# Substitutions in a minibinder against a Treponema VapC toxin

The target is a VapC family toxin from a type II toxin-antitoxin system of Treponema sp. Its binding site is a mostly helical surface, with a few adjoining loop residues, that mixes hydrophobic and charged side chains.

Target sequence: MQSIYLLDTNIVSEITKLKPEQKVLNRIYKARNISCISSVGFDEMLYGVKKLPSCKKKDDLFSFCVDFIQSNFEIVPFDLHASWIHSDIRQRLESKGKKAPLADSMIAATAIANNLVLVTRNTKDFDEIKEVSTLMVENWFE

Starting binder sequence: MERLINATELYAGKLAEFRAAMRRNGNIPAFEIAMFQVQLFRIATEVDLAAQQEIDRQTGRPPSHN

The two are predicted to dock like this:
Amino acid sequence: MQSIYLLDTNIVSEITKLKPEQKVLNRIYKARNISCISSVGFDEMLYGVKKLPSCKKKDDLFSFCVDFIQSNFEIVPFDLHASWIHSDIRQRLESKGKKAPLADSMIAATAIANNLVLVTRNTKDFDEIKEVSTLMVENWFE
Amino acid sequence: MERLINATELYAGKLAEFRAAMRRNGNIPAFEIAMFQVQLFRIATEVDLAAQQEIDRQTGRPPSHN
Repeated sequence: MQSIYLLDTNIVSEITKLKPEQKVLNRIYKARNISCISSVGFDEMLYGVKKLPSCKKKDDLFSFCVDFIQSNFEIVPFDLHASWIHSDIRQRLESKGKKAPLADSMIAATAIANNLVLVTRNTKDFDEIKEVSTLMVENWFE
Repeated sequence: MERLINATELYAGKLAEFRAAMRRNGNIPAFEIAMFQVQLFRIATEVDLAAQQEIDRQTGRPPSHN
């Protein structure tokens, strides 16, 4: 089945929250078979977990990344097609005197290259990228 | 003590949801079981942290690493 959604880690990590927003969990469940995760987003999540001091919370979050995410979602790579799109996005932003965090623009390029809708809690982080690309963005907390 | 009470109430509530889902349907999808498992792990960690915090308070020990 072809995926429709590229889930940002701040959406899928809602499953790990002490008091999660239930409507977000319901959307993740309903869309589970048409959703995927960017390798760039996965990398950033792993880095964030690996930075934590040794504790049970770190172990639980590491297990979430390895066991839950990898077992249930396709991890979409940043590939050559995404590279072409990403370089265009970076050049267009720079020509407007703007700059996005590298990870965000790479995630956006991955979504565009694969005809996916990016799902994120932080839609404002992608506003400038949307101005210079065909990026489609949704926020499931709304 | 309030943190521990709240954490144990969250755990009881989540476990009740999981049991209800299993009993009502008789066959609950693996993805949903996995989601409940992740959520229960998170709450169990909070119970552990809250319990240790209360033990430390009663015994005068410095807070342990979270």

The 66-residue binder meets the site mainly through its second helix. All structures and binding outcomes here are computed predictions, and none comes from an assay. Each design is compared with the parent, meaning the best design up to that point.

## 1. Q39T/R42E

In the binder's second helix, Q39 packs against target I15, and R42 lies against target T16 and L18. With Q39T/R42E, the predicted complex seems far more loosely bound, and the starting design remains the parent.

The variant has no reliable placement, so its contacts cannot be read. Both side chains get shorter, and glutamate brings negative charge to a partly hydrophobic surface. Either change could be responsible.

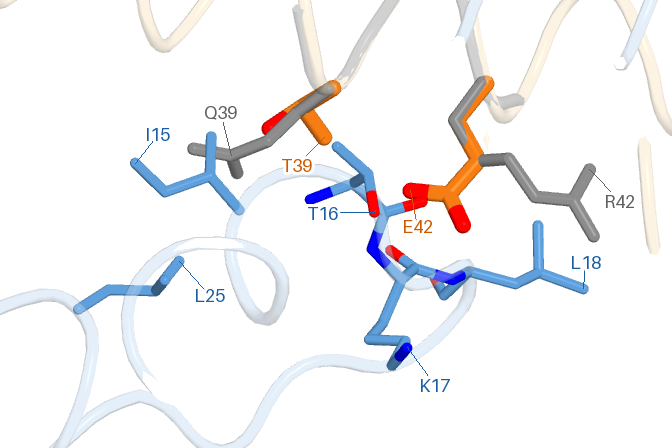
Q39T/R42E laid onto the parent's pose near target I15, T16 and L18, with old side chains in gray, new ones in orange and target residues in blue. Throughout, dashed lines are the polar contacts of just the one model drawn; the text goes by what most predictions agree on, which may be fewer bonds.

## 2. P29I

Binder P29 sits in the loop before the second helix and only grazes target Y29. Versus the parent, P29I is probably the weaker binder and is set aside.

Isoleucine does pack against target Y29, and binder F41 and R42 pick up contacts. However, binder M35 loses target Y29, Q39 loses target I15, and T45 loses target K56. The helix may settle differently, trading away more than it gains.

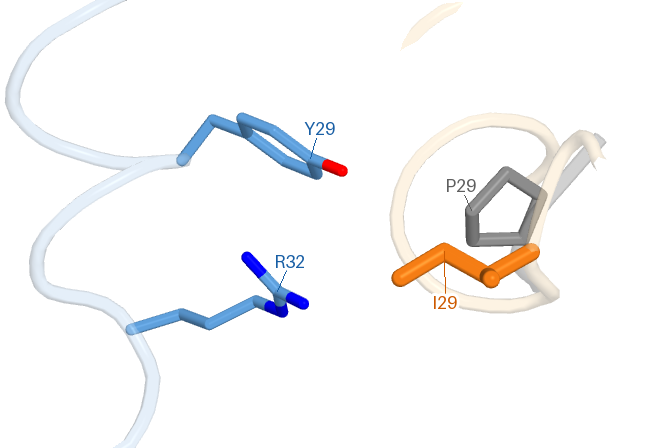
P29I beside target Y29 and R32.

## 3. D48L

Binder D48, farther along the second helix, makes marginal contact with target K56. The D48L variant, built from the parent, is predicted to bind the target more weakly and is dropped.

Leucine finds no lasting partner, and binder T45 stops packing against target K56. Even a loosely placed carboxylate may help hold that lysine near the helix, which a hydrocarbon side chain cannot do by charge.

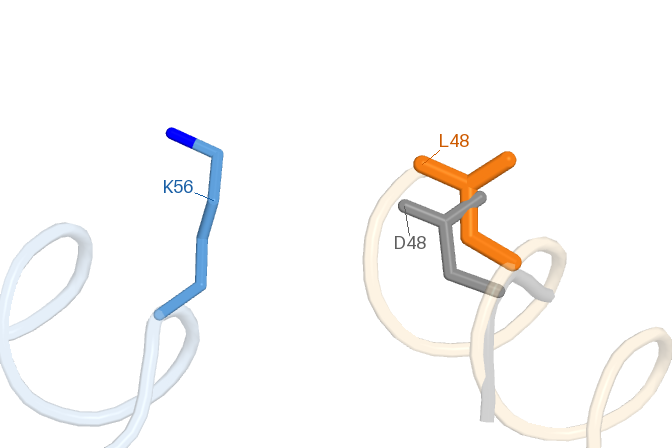
D48L with target K56.

## 4. M35Y/E46R

On the second helix, binder M35 reaches target I15, L25, Y29 and F68, while E46 rests against target L18. With M35Y/E46R, the modelled complex seems much more loosely bound, so neither substitution is kept.

No dependable binding arrangement emerges. A rigid tyrosine may not fit where flexible methionine nestles among hydrophobic groups, and arginine reverses a charge near a lysine-rich part of the target. The pair does not separate these explanations.

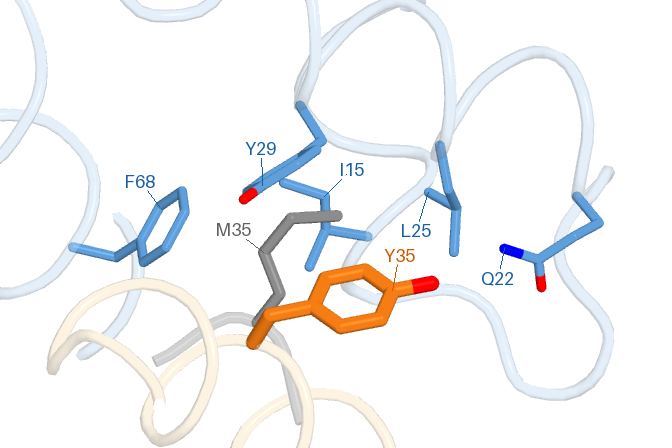
M35Y laid onto the parent's pose among target I15, L25, Y29 and F68.

## 5. H65S

Binder H65 lies in the C-terminal tail, with no persistent target contact. Versus the parent, H65S is probably an equally good binder, and the parent stands.

Serine stays clear of the target too. Exchanging polar residues this far from the interface would be expected to matter little.

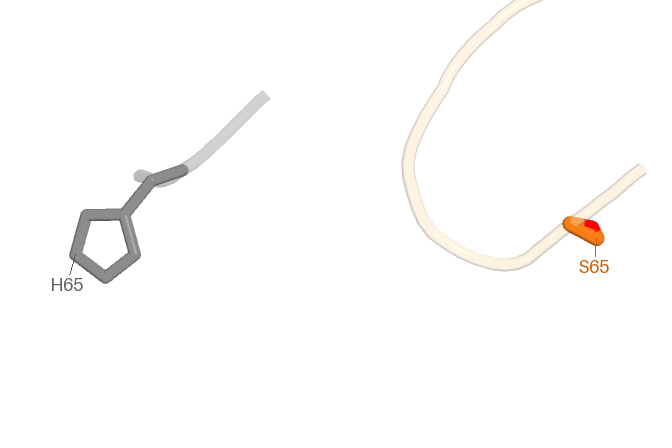
H65S with the parent laid onto the new pose and no target residue near enough to draw.

## 6. A34P

Binder A34, within the second helix, packs against target F68. Built from the parent, A34P is predicted to be the weaker binder by a wide margin and is discarded.

The variant cannot be placed on the target with confidence. Proline lacks the backbone NH needed for helical hydrogen bonding, so it probably distorts the stretch that presents binder F31, M35 and V38.

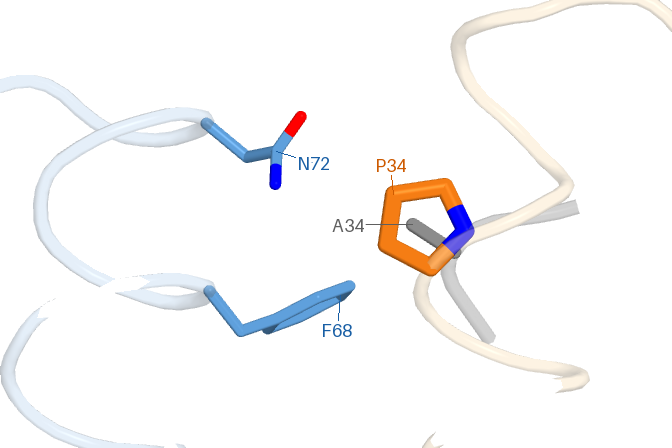
A34P laid onto the parent's pose near target F68 and N72.

## 7. E32D

Binder E32, early in the second helix, lies against target Y29. With E32D, the predicted complex seems far more loosely bound, and glutamate is retained.

Aspartate still touches target Y29, but binder M35 no longer does. That change alone hardly explains so large an effect. Aspartate keeps the charge while being shorter and less favorable in helices, so reach or local helix stability may be involved.

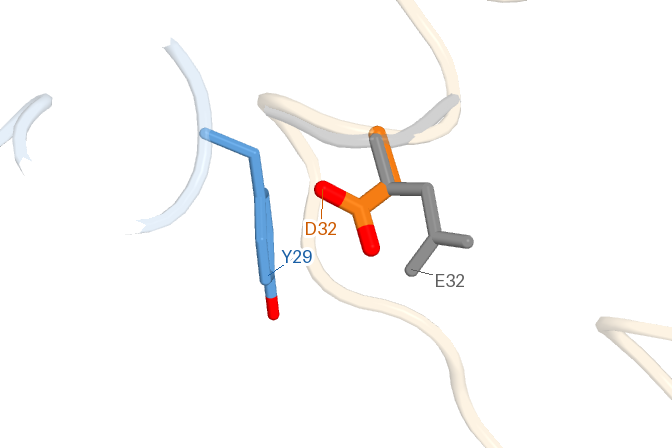
E32D against target Y29.

## 8. R42F

Binder R42 runs alongside target T16 and L18. Versus the parent, R42F is probably the stronger binder, and it becomes the new parent.

Phenylalanine keeps target T16 and trades L18 for D60, L61 and F64, while binder L10 also lets go of target L18. The ring appears to occupy a largely hydrophobic recess between target helices that arginine did not use. Burying nonpolar surface against target L61 and F64 is the likely benefit.

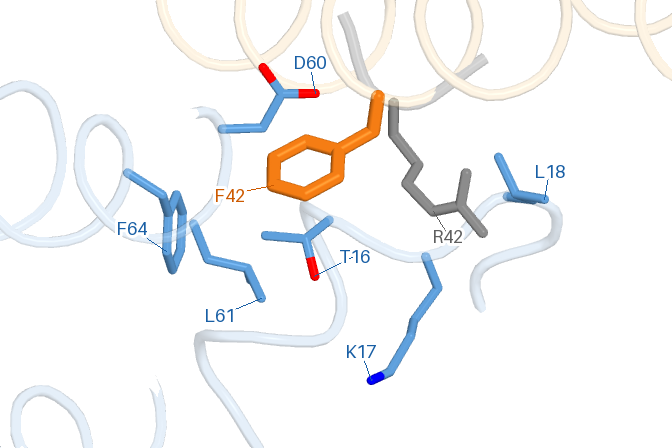
R42F among target T16, L18, D60, L61 and F64.

## 9. P29D

The binder's loop still carries P29, which just brushes target Y29. Built from the R42F parent, P29D is predicted to bind more strongly and is carried forward.

Aspartate packs against target Y29, hydrogen bonds to it and forms a salt bridge with target R32. Isoleucine also reached the tyrosine without a predicted benefit, so the advantage probably comes from matching the polar groups at this edge of the site.

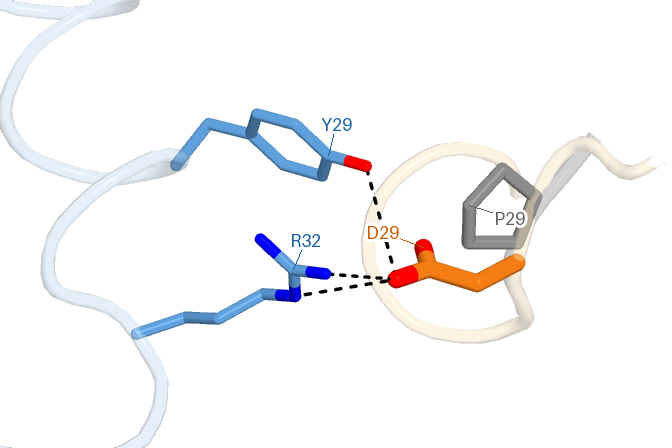
P29D with target Y29 and R32.

## 10. F42W

Binder F42 contacts target T16, D60, L61 and F64. With F42W, the modelled complex seems more loosely bound, so the parent remains P29D/R42F.

Tryptophan keeps the other partners but loses target F64, and a salt bridge between binder D48 and target K56 disappears. The larger indole may seat less well in the recess and disturb the next part of the helix.

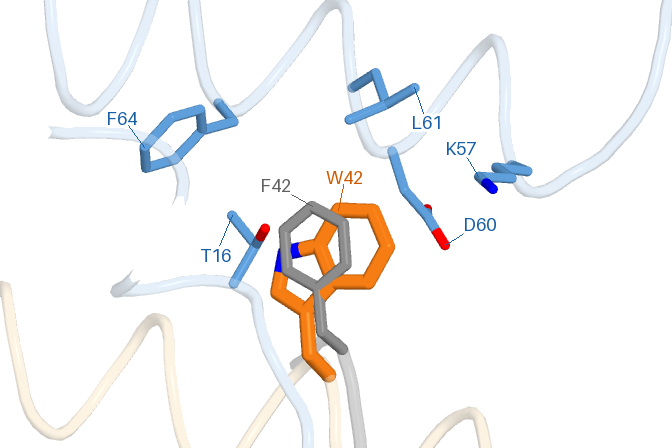
F42W near target T16, D60, L61 and F64.

## 11. N6E/F41R

Binder N6, in the first helix, has no regular target partner, while F41 in the second packs against target D60. Versus the parent, N6E/F41R is probably the stronger binder, and both substitutions are adopted.

Binder E6 forms a salt bridge with target K19. Binder R41 keeps the packing on target D60, adds a salt bridge to it and hydrogen bonds to target S63. Binder V38 also picks up contact with target T16. Both new charges complement their neighbors, but this design alone cannot divide the credit.

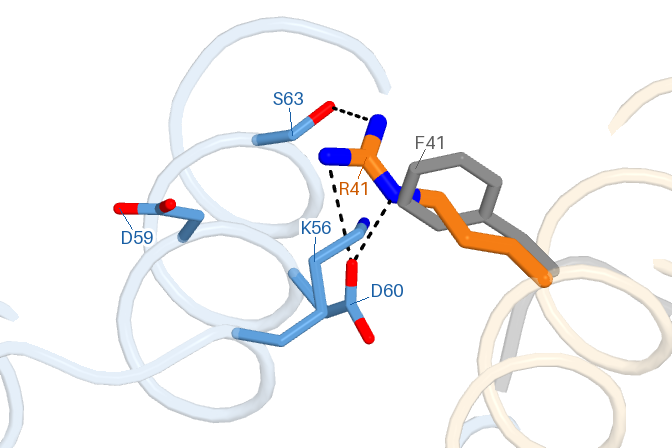
F41R near target K56, D59, D60 and S63.

## 12. E17D

Binder E17, in the first helix, only skims target Q22. Built from the parent, E17D is predicted to bind neither more strongly nor more weakly, and it is not adopted.

The shorter aspartate has no lasting target contact, which suggests that the original touch contributes little.

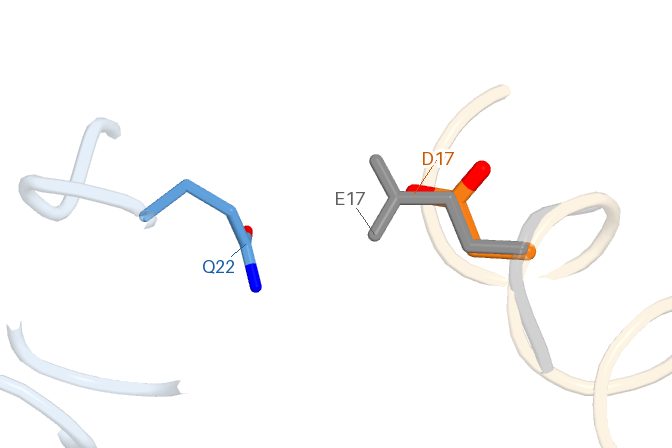
E17D near target Q22.

## 13. F31M/R41W

At the start of the second helix, binder F31 contacts target I28, Y29, R32, F68, N72 and F73. Binder R41 engages target D60 and S63. With F31M/R41W, the predicted complex seems more loosely bound, and the parent is unchanged.

Methionine loses target I28 and Y29, and binder D29 loses its hydrogen bond to target Y29. Tryptophan packs against and hydrogen bonds to target D60, but gives up the salt bridge and target S63. Binder I43 gains contact with target L18. A less complete fit at 31, lost charge pairing at 41, or both could explain the result.

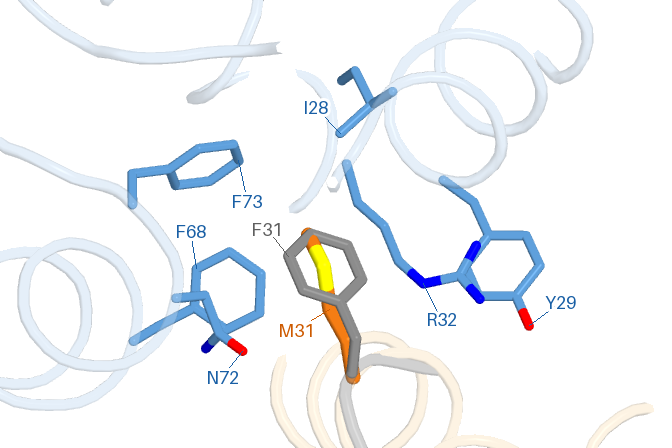
F31M among target I28, Y29, R32, F68, N72 and F73.

## 14. F31R/E32A

Binder F31 occupies the pocket lined by target I28, F68 and F73, with E32 next door against target Y29. Versus the parent, F31R/E32A is probably a much weaker binder and is set aside.

Arginine hydrogen bonds to target N72, including its backbone, but loses target I28 and F73. Alanine still touches target Y29, while binder V38 loses target T16. Placing positive charge in a hydrophobic pocket beside target R32 is plausibly costly. Position 32 was sensitive on its own, however, so alanine may share responsibility.

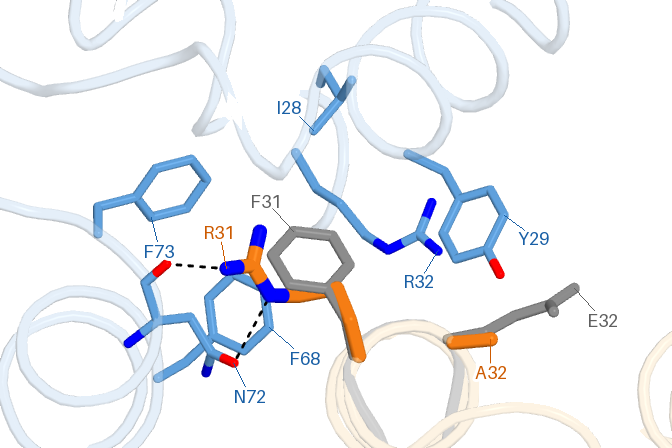
F31R/E32A near target I28, Y29, R32, F68, N72 and F73.

## 15. E6P

Binder E6 pairs with target K19 from near the beginning of the first helix. Built from the parent, E6P is predicted to bind about as well, and E6 stays.

Proline loses the salt bridge and makes no stable replacement contact. That bridge therefore seems dispensable, pointing to F41R as the likelier source of the gain in design 11. Proline may be tolerated here because it sits near the chain's end, away from the main binding helix.

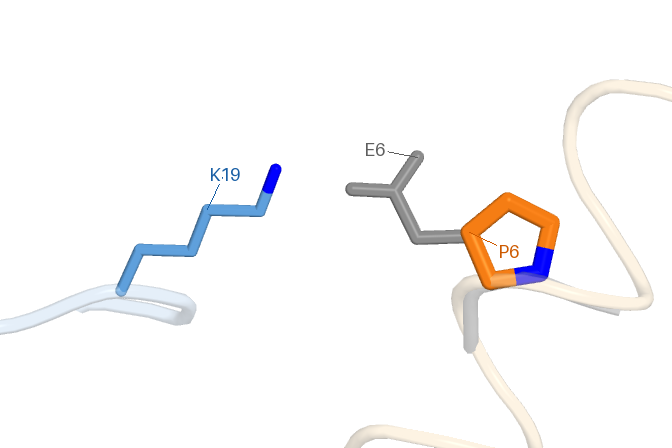
E6P near target K19.

## 16. D29N/F42Y

Binder D29 engages target Y29 and R32, while F42 sits against target T16, D60, L61 and F64. With D29N/F42Y, the modelled complex seems more loosely bound, so both parent residues remain.

Asparagine keeps the hydrogen bond to target Y29 but loses the packing and the salt bridge. Tyrosine hydrogen bonds to the backbone of target D60 and L61, yet no longer packs against L61 or F64. The lost charge, the added hydroxyl or both may account for the decline.

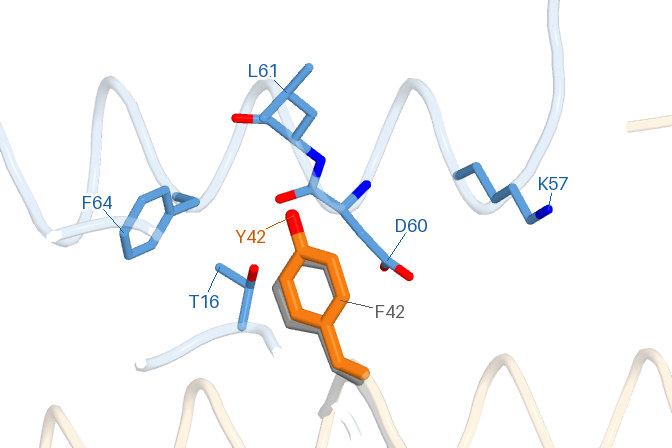
F42Y near target T16, D60, L61 and F64.

## 17. A34I/R41Y

Binder A34 touches target F68, and R41 makes its polar contacts with target D60 and S63. Versus the parent, A34I/R41Y is probably the weaker binder and is not kept.

Isoleucine still packs against target F68, while tyrosine retains only the packing on target D60. Binder T45 gains a hydrogen bond to target K56, and V38 loses target T16. Another aromatic at 41 forfeits the salt bridge, though crowding by the branched isoleucine could also contribute.

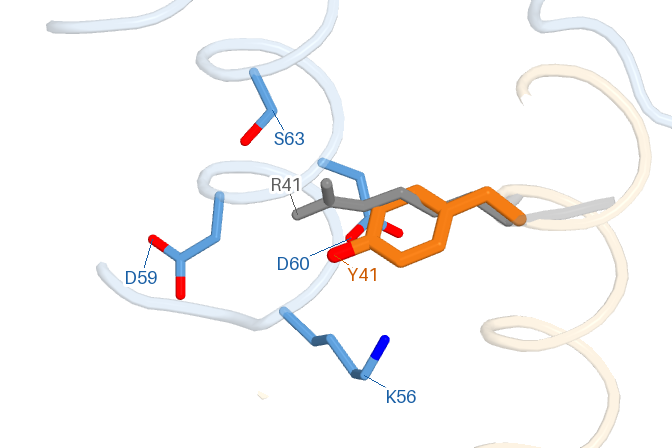
R41Y near target K56, D59, D60 and S63.

## What the target wants from a binder

The best design overall is design 11, which carries N6E/P29D/F41R/R42F. It has a confidently modelled interface and is predicted to bind far more strongly than the starting design.

Final binder sequence: MERLIEATELYAGKLAEFRAAMRRNGNIDAFEIAMFQVQLRFIATEVDLAAQQEIDRQTGRPPSHN

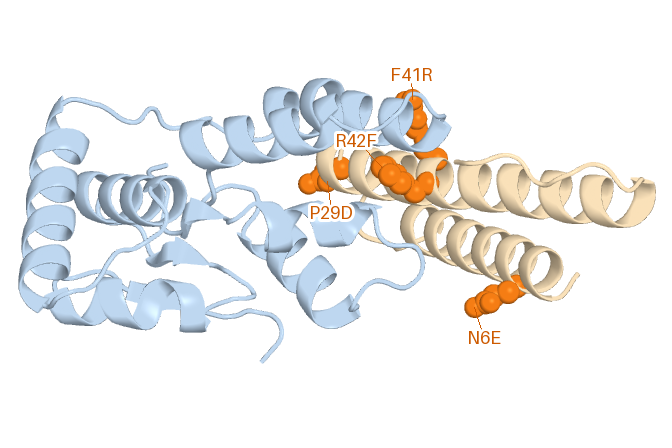
The final complex, with the target in pale blue, the binder in pale orange and the side chains that differ from the start as orange spheres.

The predictions favor an unbroken helix that lays binder F31, A34, M35, V38 and F42 along the target's hydrophobic surface, from I28 and F73 through I15 and F68 to L61 and F64. Position 42 has the clearest preference: phenylalanine fares better than arginine or tryptophan in single substitutions. The case for phenylalanine at 31, flexible methionine at 35 and a side chain as small as alanine at 34 rests on contacts and paired substitutions, and V38 is untested.

Around this core, the predictions favor complementary charges: aspartate at binder 29 for target Y29 and R32, and probably arginine at binder 41 for target D60 and S63. They also favor keeping binder E32 against target Y29 and D48 near target K56. Binder positions 6, 17 and 65 tolerate the changes tried.

The predictions argue against proline within the binding helix, a shorter acid at 32, and aliphatic replacements at 29 or 48. They also caution against trading hydrophobic packing at 31 or 42 for hydrogen bonds, since both designs making that exchange, each alongside another substitution, are predicted to bind more weakly.